# Shaping a minibinder against a TetR family regulator

Our target is a TetR family transcriptional regulator from Actinomycetes, possibly just one domain of it. The site spans several helices and their connecting loops, mixing hydrophobic and charged side chains.

Target sequence: MLDASLDAIAARPPRLSYDVLADLAAVNKTTLYRNWPDPADLVIEALDTDAGPPPLEPGSDLRSRLRDLAADARRWFETERNRLVVTTTLAMAQHDSRVAAAFDRYWSRRFARLGTDDPAARRAADTLAAQTMFHALVRRRAITDADIETWVEVAMSTLD

Starting minibinder, 94 residues: MTKKMILYLIMLALLRMSLDEMLPEVRGRRGAGDDDDDAAELIRRIAALQQDIEELQREMQGGDMDDEEAERVYRRAQARYERIARALDELRDS

In silico complex, binder last:
Amino acid sequence: MLDASLDAIAARPPRLSYDVLADLAAVNKTTLYRNWPDPADLVIEALDTDAGPPPLEPGSDLRSRLRDLAADARRWFETERNRLVVTTTLAMAQHDSRVAAAFDRYWSRRFARLGTDDPAARRAADTLAAQTMFHALVRRRAITDADIETWVEVAMSTLD
Amino acid sequence: MTKKMILYLIMLALLRMSLDEMLPEVRGRRGAGDDDDDAAELIRRIAALQQDIEELQREMQGGDMDDEEAERVYRRAQARYERIARALDELRDS
């Protein structure tokens, strides 16, 4: 039997706060609501507009590229604000397939920085991403250099 | 104000927030021997970008900029931010 409290949580989709965004961007909340009556549309446009980090160094090997991706993830997840943005977006994606598709496009662009279509390399990058996200978002712990080296080794081991 | 302009204002605000969160860490590295000059320079670069972003947001709000210019200045600000982020990683590694 599901707890009635859990059912209530599952039935209530998360909402993006226009009060917070209006303050951050120094625009009126009414202006945000008028342009994006559905907050999902704003999130989708923001995800599609984000240019992301610059290309990785040319000629680097796979281990170095994986380490750079992990360091980039650490930089992103080190702020509480960014962690809240990611978790809010993931929650919206559970209730809105358009947000889910935009988030998938966003992550696909980040993995494209790996610079190869090799399925084994993509699997290694997926393994690395899973570790960084679980550590930062579920465990809510800082990512250390030792963590990155351990996770890069695990990711590289999937190539065997 | 166009939808694109509002979006770029939001994106610039997110960059500014990230810079604000970096600053205490870099300040904490001041006086750490060999890295003090690097930390001091990084503080200057963070402060300069913070100030420039505030000015860009004011220009966007004042209607002094079209959408094409807003995209160009946002892309440049983001590139500067990414270089700062890489420099901070190098400082962490040293």
């Amino acid at each position: 039997m599901l707890d009635a409290s859990l059912d209530a949580i599952a039935a209530r989709p998360p909402r993006l706060s226009y009060d917070v965004l209006a303050d951050l961007a120094a625009v009126n909340k009414t202006t945000l609501y008028r342009n994006w009556p559905d907050p999902a549309d704003l999130v989708i446009e923001a995800l599609d507009t984000d240019a992301g980090p610059p290309p990785l160094e040319p000629g680097s090997d796979l281990r170095s590229r994986l380490r750079d991706l992990a360091a980039d993830a650490r930089r992103w997840f080190e702020t509480e604000r960014n962690r809240l943005v990611v978790t809010t977006t993931l929650a919206m994606a559970q209730h809105d397939s358009r947000v889910a598709a935009a988030f998938d496009r966003y992550w696909s662009r980040r993995f494209a920085r790996l610079g190869t279509d090799d399925p084994a390399a993509r699997r290694a990058a997926d393994t690395l991403a899973a570790q960084t996200m679980f550590h930062a978002l579920v465990r809510r712990r800082a990512i250390t250099d030792a963590d990155i080296e351990t996770w890069v080794e695990v990711a590289m081991s999937t190539l065997d | 104000m166009t939808k694109k302009m509002i979006l770029y204002l939001i994106m610039l605000a997110l960059l500014r927030m990230s810079l604000d969160e970096m600053l205490p860490e870099v300040r904490g590295r001041r006086g750490a021997g060999d890295d003090d000059d690097d930390a001091a320079e990084l503080i200057r670069r963070i402060a300069a970008l913070q100030q420039d972003i505030e000015e860009l947001q004011r220009e966007m709000q004042g209607g002094d900029m079209d959408d094409e210019e807003a995209e160009r200045v946002y892309r440049r600000a983001q590139a500067r931010y990414e270089r700062i982020a890489r420099a901070l990683d190098e400082l962490r590694d040293s």

Every structure and binding outcome here comes from computation, with nothing measured.

The binder's first helix lies along the target's Leu24, Ala25, Trp36, Ala46 and Thr49. Its third helix runs from the loop at target Asp50 to Pro54 toward Arg74, Arg75 and Glu78. Each step mutates the binder and is compared with the baseline, the best design so far.

## R16G and Q57F

With R16G in the first helix and Q57F in the second, predicted binding is reduced. Arg16 has no lasting contact and Gln57 only grazes target Leu24, yet the variant cannot be placed reliably. Glycine may destabilize the helix, though the contacts don't tell us.

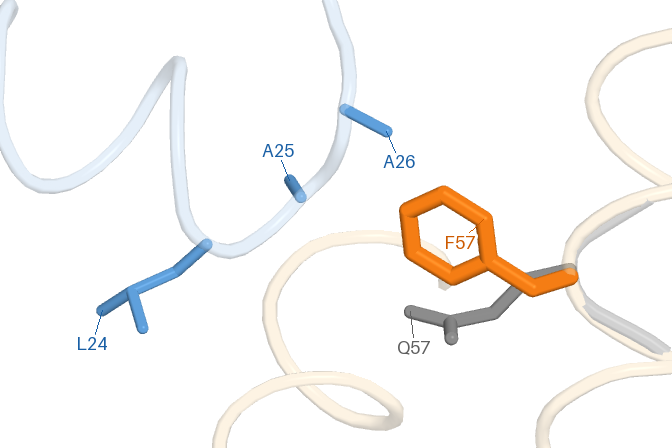
Q57F, overlaid on the earlier pose, near Leu24, Ala25 and Ala26, with the old side chain gray, the new one orange and target residues blue. Throughout, dashed lines are the polar contacts of just the one model drawn; the discussion ignores those that don't recur across predictions.

## K3E and R92K

The modelled interaction gets weaker with K3E and R92K. Lys3 rests against target Asn35 and Trp36. Glutamate hydrogen-bonds to Trp36 but brings negative charge near target Glu45. In the third helix, lysine loses Arg92's salt bridge to target Glu78.

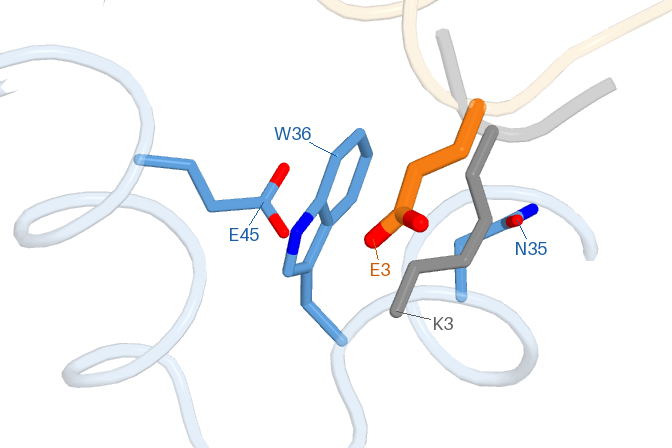
K3E beside target Asn35, Trp36 and Glu45.

## K3M and M11S

Pair K3M with M11S, and predicted binding is sharply reduced. No dependable pose emerges. Methionine removes the charge beside target Trp36, while serine is probably too short to cover target Ala46, Thr49 and Asp50 as Met11 does.

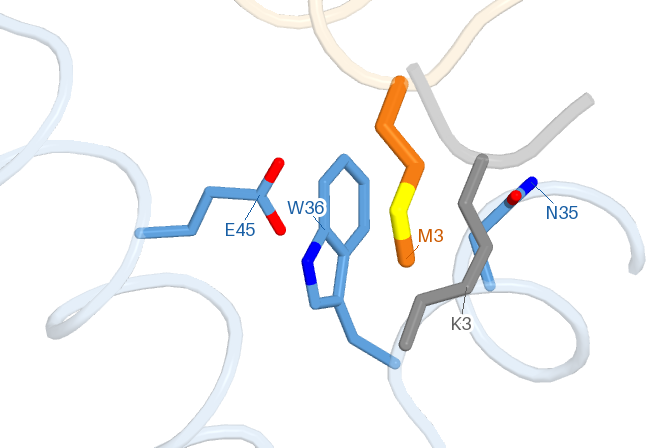
K3M with target Asn35, Trp36 and Glu45.

## E21D and Q78R

E21D and Q78R leave predicted binding essentially unchanged. Asp21 stays against target Thr79 and adds a salt bridge to Arg81. Arg78 turns glutamine's hydrogen bond with target Asp50 into a salt bridge, but approaches target Arg110, so attraction and repulsion may cancel.

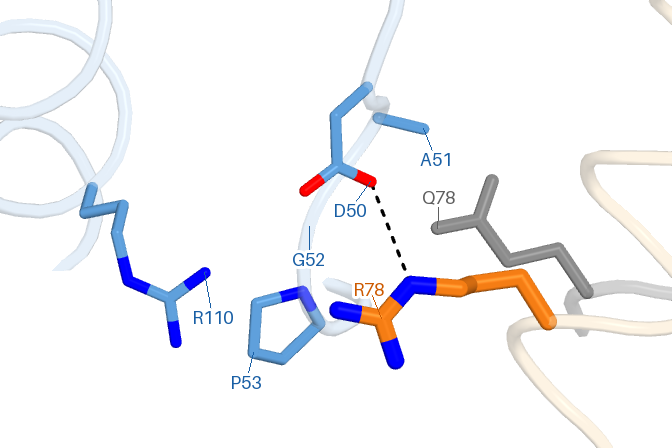
Q78R near target Asp50, Gly52 and Arg110.

## I10Q and Q57M

The variant carrying I10Q and Q57M is predicted to bind more weakly. Its placement is uncertain. Ile10 sits against target Ala25, in hydrophobic surroundings that probably suit glutamine poorly, although we cannot rule out an effect of Met57.

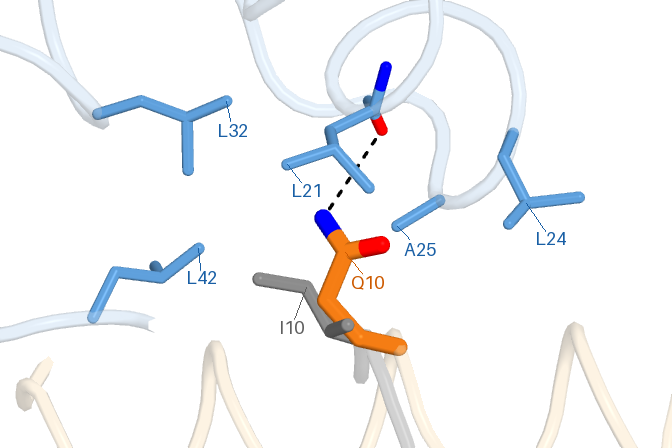
I10Q among target Leu21, Leu24, Ala25 and Leu42.

## D89S and R92K

After D89S and R92K, predicted binding is about the same. Serine gives up Asp89's salt bridges to target Arg74 and Arg75. Lys92 loses the bridge to target Glu78, but also escapes Arg92's repulsion from Arg74. These bridges appear dispensable, which casts suspicion on K3E in the earlier pairing.

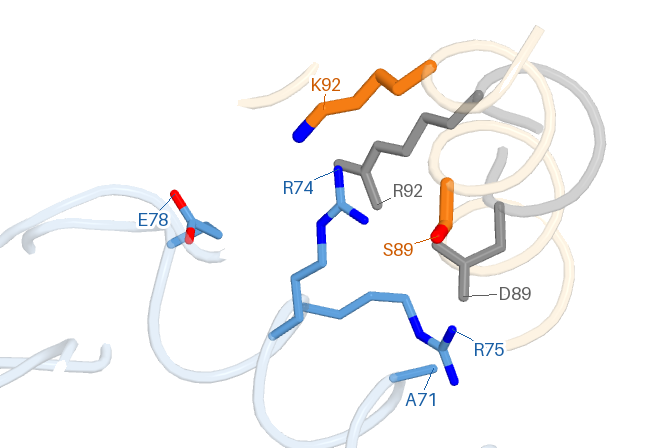
D89S and R92K facing target Arg74, Arg75 and Glu78.

## I6V and D93N

With I6V and D93N, predicted binding is improved. Valine keeps isoleucine's contacts with target Thr31 and Trp36, and binder Ile10 now reaches target Leu42. At the end of the third helix, asparagine removes a negative charge near target Asp145, plausibly easing repulsion. Either could be responsible, and both enter the baseline.

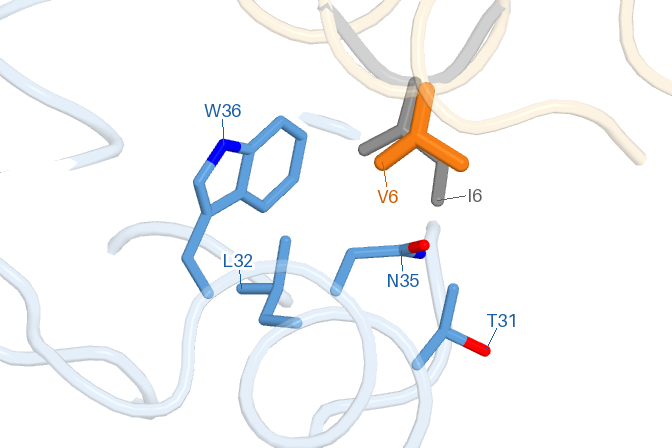
I6V against target Thr31 and Trp36.

## E21R and Q78M

The modelled interaction gets much weaker with E21R and Q78M. Arginine loses Glu21's hydrogen bond to target Thr79. Methionine cannot replace Gln78's hydrogen bond to target Asp50 and lies against Arg81 instead. Binder Met11 and Met17 also lose contacts, suggesting a wider disturbance.

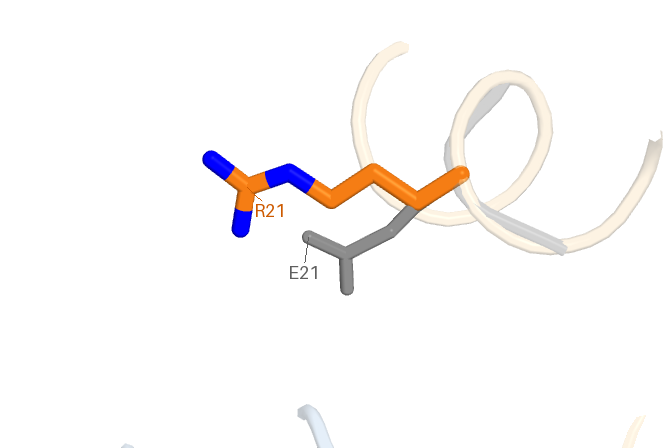
E21R, with the old binder overlaid on the new pose and no target residue near enough to draw.

## Q78M and E82L

Combining Q78M with E82L gives a design predicted to bind more weakly. Leucine removes Glu82's repulsion from target Asp72 and touches Arg75. But Met78 only brushes target Asp50, and that missing hydrogen bond is a plausible cost in both Q78M variants.

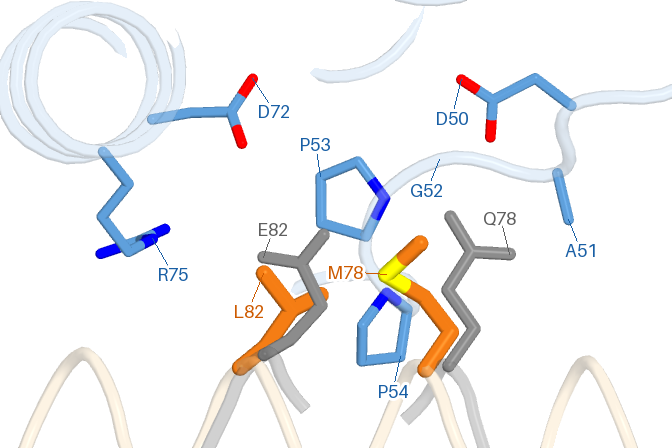
Q78M and E82L near target Asp50, Asp72 and Arg75.

## L9Y and V26A

L9Y and V26A, both in the first helix, make the modelled interaction stronger. Leu9 hardly reaches target Ala25 and Val27, whereas the larger tyrosine settles against Val27. Position 26 has no persistent contact either way. The ring is the visible explanation, though it isn't tested alone and some nearby contacts disappear. We carry both forward.

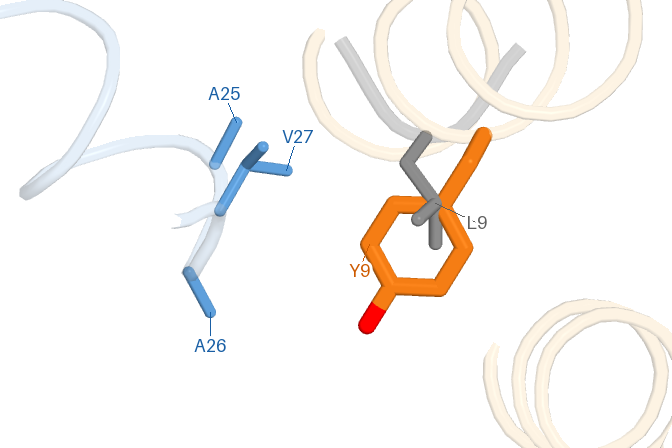
L9Y beside target Ala25, Ala26 and Val27.

## S18A and R86E

With S18A and R86E, predicted binding is reduced. Alanine loses Ser18's hydrogen bond to target Arg81. Position 86 stays against target Arg75, where glutamate ought to suit better than arginine. Binder Asp89, however, now sits near target Glu78, an unfavorable pairing.

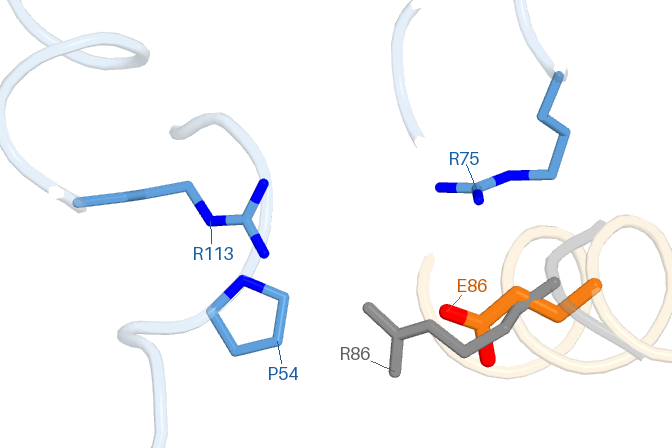
R86E near target Pro54, Arg75 and Arg113.

## L7I and S18A

Predicted binding holds steady with L7I and S18A. Isoleucine keeps Leu7's contacts with target Trp36, Glu45 and Ala46, trading Thr49 for Leu42. Ser18's hydrogen bond is again lost, this time without evident cost, hinting that R86E was the trouble in the previous step.

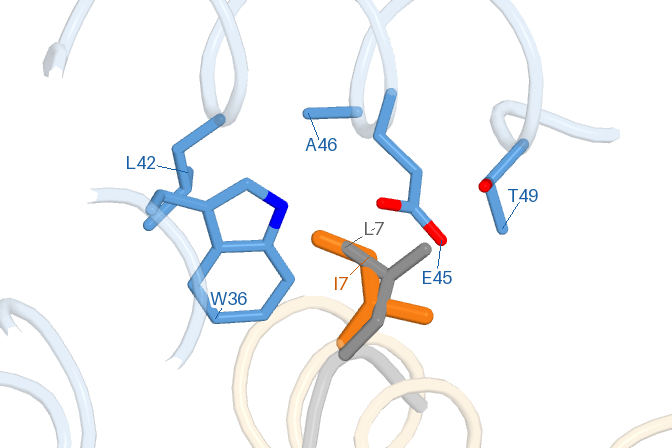
L7I among target Trp36, Leu42, Glu45, Ala46 and Thr49.

## L7A and E82N

The design with L7A and E82N is predicted to bind far more weakly. It finds no trustworthy placement. Alanine probably leaves a gap where Leu7 meets target Trp36 and Ala46, while asparagine may offer less to target Pro53 and Pro54 than the longer Glu82.

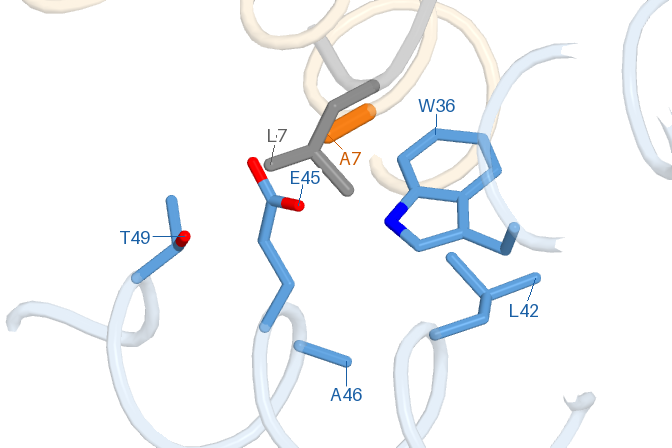
L7A facing target Trp36, Glu45, Ala46 and Thr49.

## L7V and M11K

Under L7V and M11K, the modelled interaction gets much weaker. Valine retains target Trp36 and Glu45 but falls short of Ala46 and Thr49, and binder Tyr8 loses Thr49 too. Lys11 keeps Met11's contacts with Ala46 and Thr49 and hydrogen-bonds to the Ala46 backbone. Shortening position 7 looks the likelier problem.

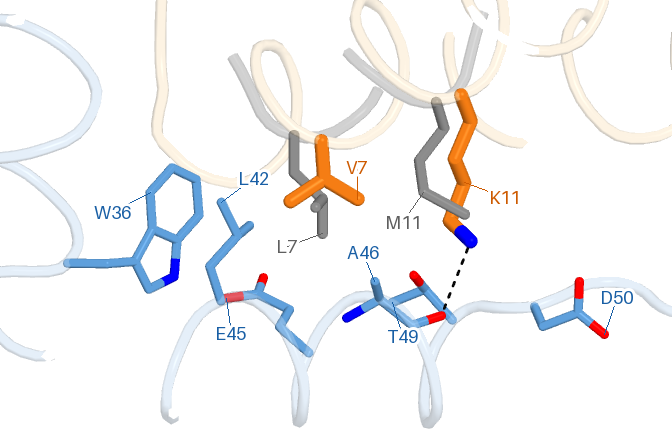
L7V and M11K along target Trp36, Ala46, Thr49 and Asp50.

## Y8W and Q78E

Y8W with Q78E reduces predicted binding. Tryptophan leans on target Thr49 just as tyrosine does. Glu78, however, replaces a hydrogen bond to target Asp50 with two neighboring negative charges, the more likely cause.

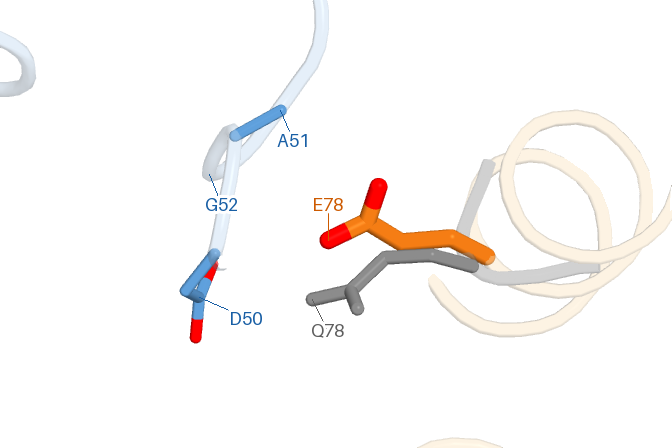
Q78E beside target Asp50, Ala51 and Gly52.

## E82M and R86K

For E82M and R86K, predicted binding is effectively unchanged. Methionine keeps Glu82's contact with target Pro53 but not Pro54, and lysine stays against target Arg75. Binder Glu21 gains a salt bridge to target Arg81, with no net benefit.

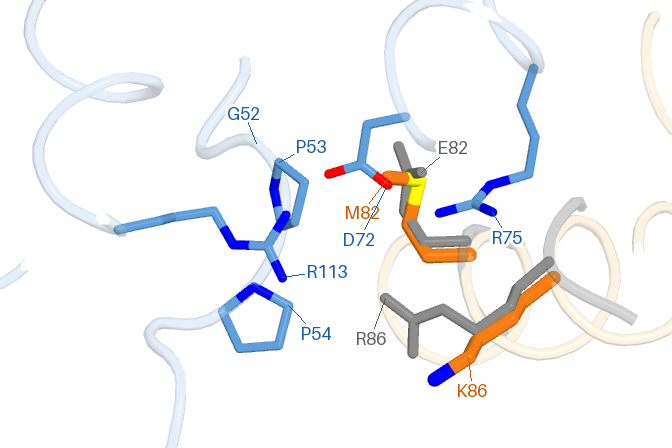
E82M and R86K near target Pro53, Pro54 and Arg75.

## Y74Q and N93V

Y74Q and N93V, both in the third helix, weaken the modelled interaction. Glutamine loses Tyr74's contact with target Thr49. Valine meets target Arg75, whereas Asn93 skims Arg74, Ile143 and Asp145. The whole binder shifts, making the cause hard to locate.

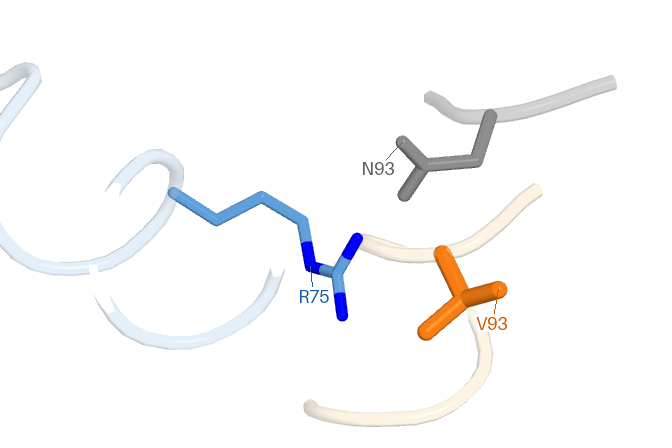
N93V near target Arg75, with the old binder overlaid on the new pose.

## M11K and E82Y

With M11K and E82Y, the design is predicted to bind more tightly. Lysine supplies hydrogen bonds that Met11 lacks, to target Thr49 and the Ala46 backbone. Tyrosine extends Glu82's contact with target Pro53 and Pro54 to Gly52, and aromatic rings generally sit well against proline. Binder Gln78 also gains a hydrogen bond to the target's Ala51 backbone.

Both mutations are kept, though we cannot divide the credit. Lys11 succeeds here alongside Leu7, which supports our suspicion of L7V.

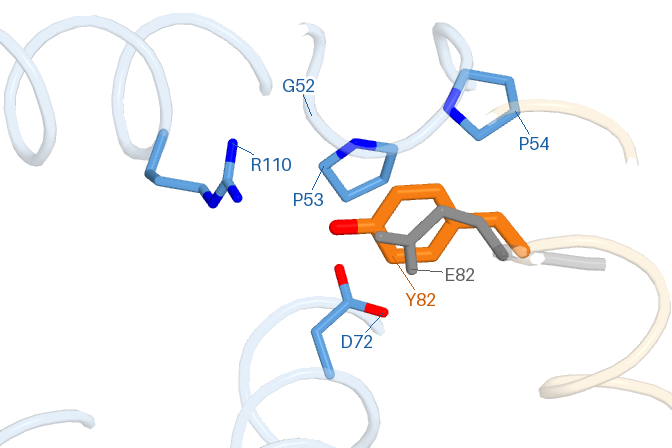
E82Y against target Gly52, Pro53 and Pro54.

## The resulting design

The best design carries I6V, L9Y, M11K, V26A, E82Y and D93N. Its modelled interface is confident, and its predicted binding is greatly improved over the start.

Final sequence: MTKKMVLYYIKLALLRMSLDEMLPEARGRRGAGDDDDDAAELIRRIAALQQDIEELQREMQGGDMDDEEAERVYRRAQARYYRIARALDELRNS

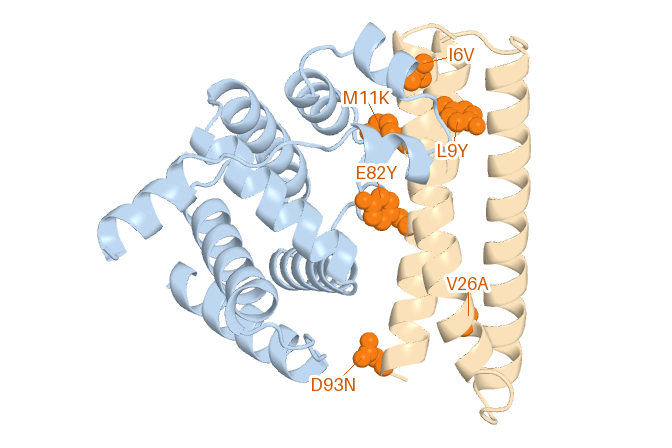
The whole final complex, target pale blue and binder pale orange, with side chains that differ from the start as orange spheres.

## What this target wants

Mutations come in pairs, so these preferences are inferences. On the binder's first helix, the predictions favor hydrophobic coverage: valine at 6 and leucine or isoleucine at 7 against target Trp36, tyrosine at 9 against Val27, and isoleucine at 10 against Leu21 and Ala25. Position 11 suits a long side chain, with lysine able to hydrogen-bond at target Ala46 and Thr49.

On the third helix, they favor a hydrogen-bond donor at 78, glutamine or arginine, for target Asp50. They also favor tyrosine at 82 over the target's prolines, and neutral asparagine at 93 near Asp145. The salt bridges from binder positions 89 and 92 seem optional.

Above all, the predictions argue against shrinking positions 7 or 11 and against methionine at 78. They also discourage glutamine at 10, glutamate at 86, and negative charge facing the target's Glu45 or Asp50.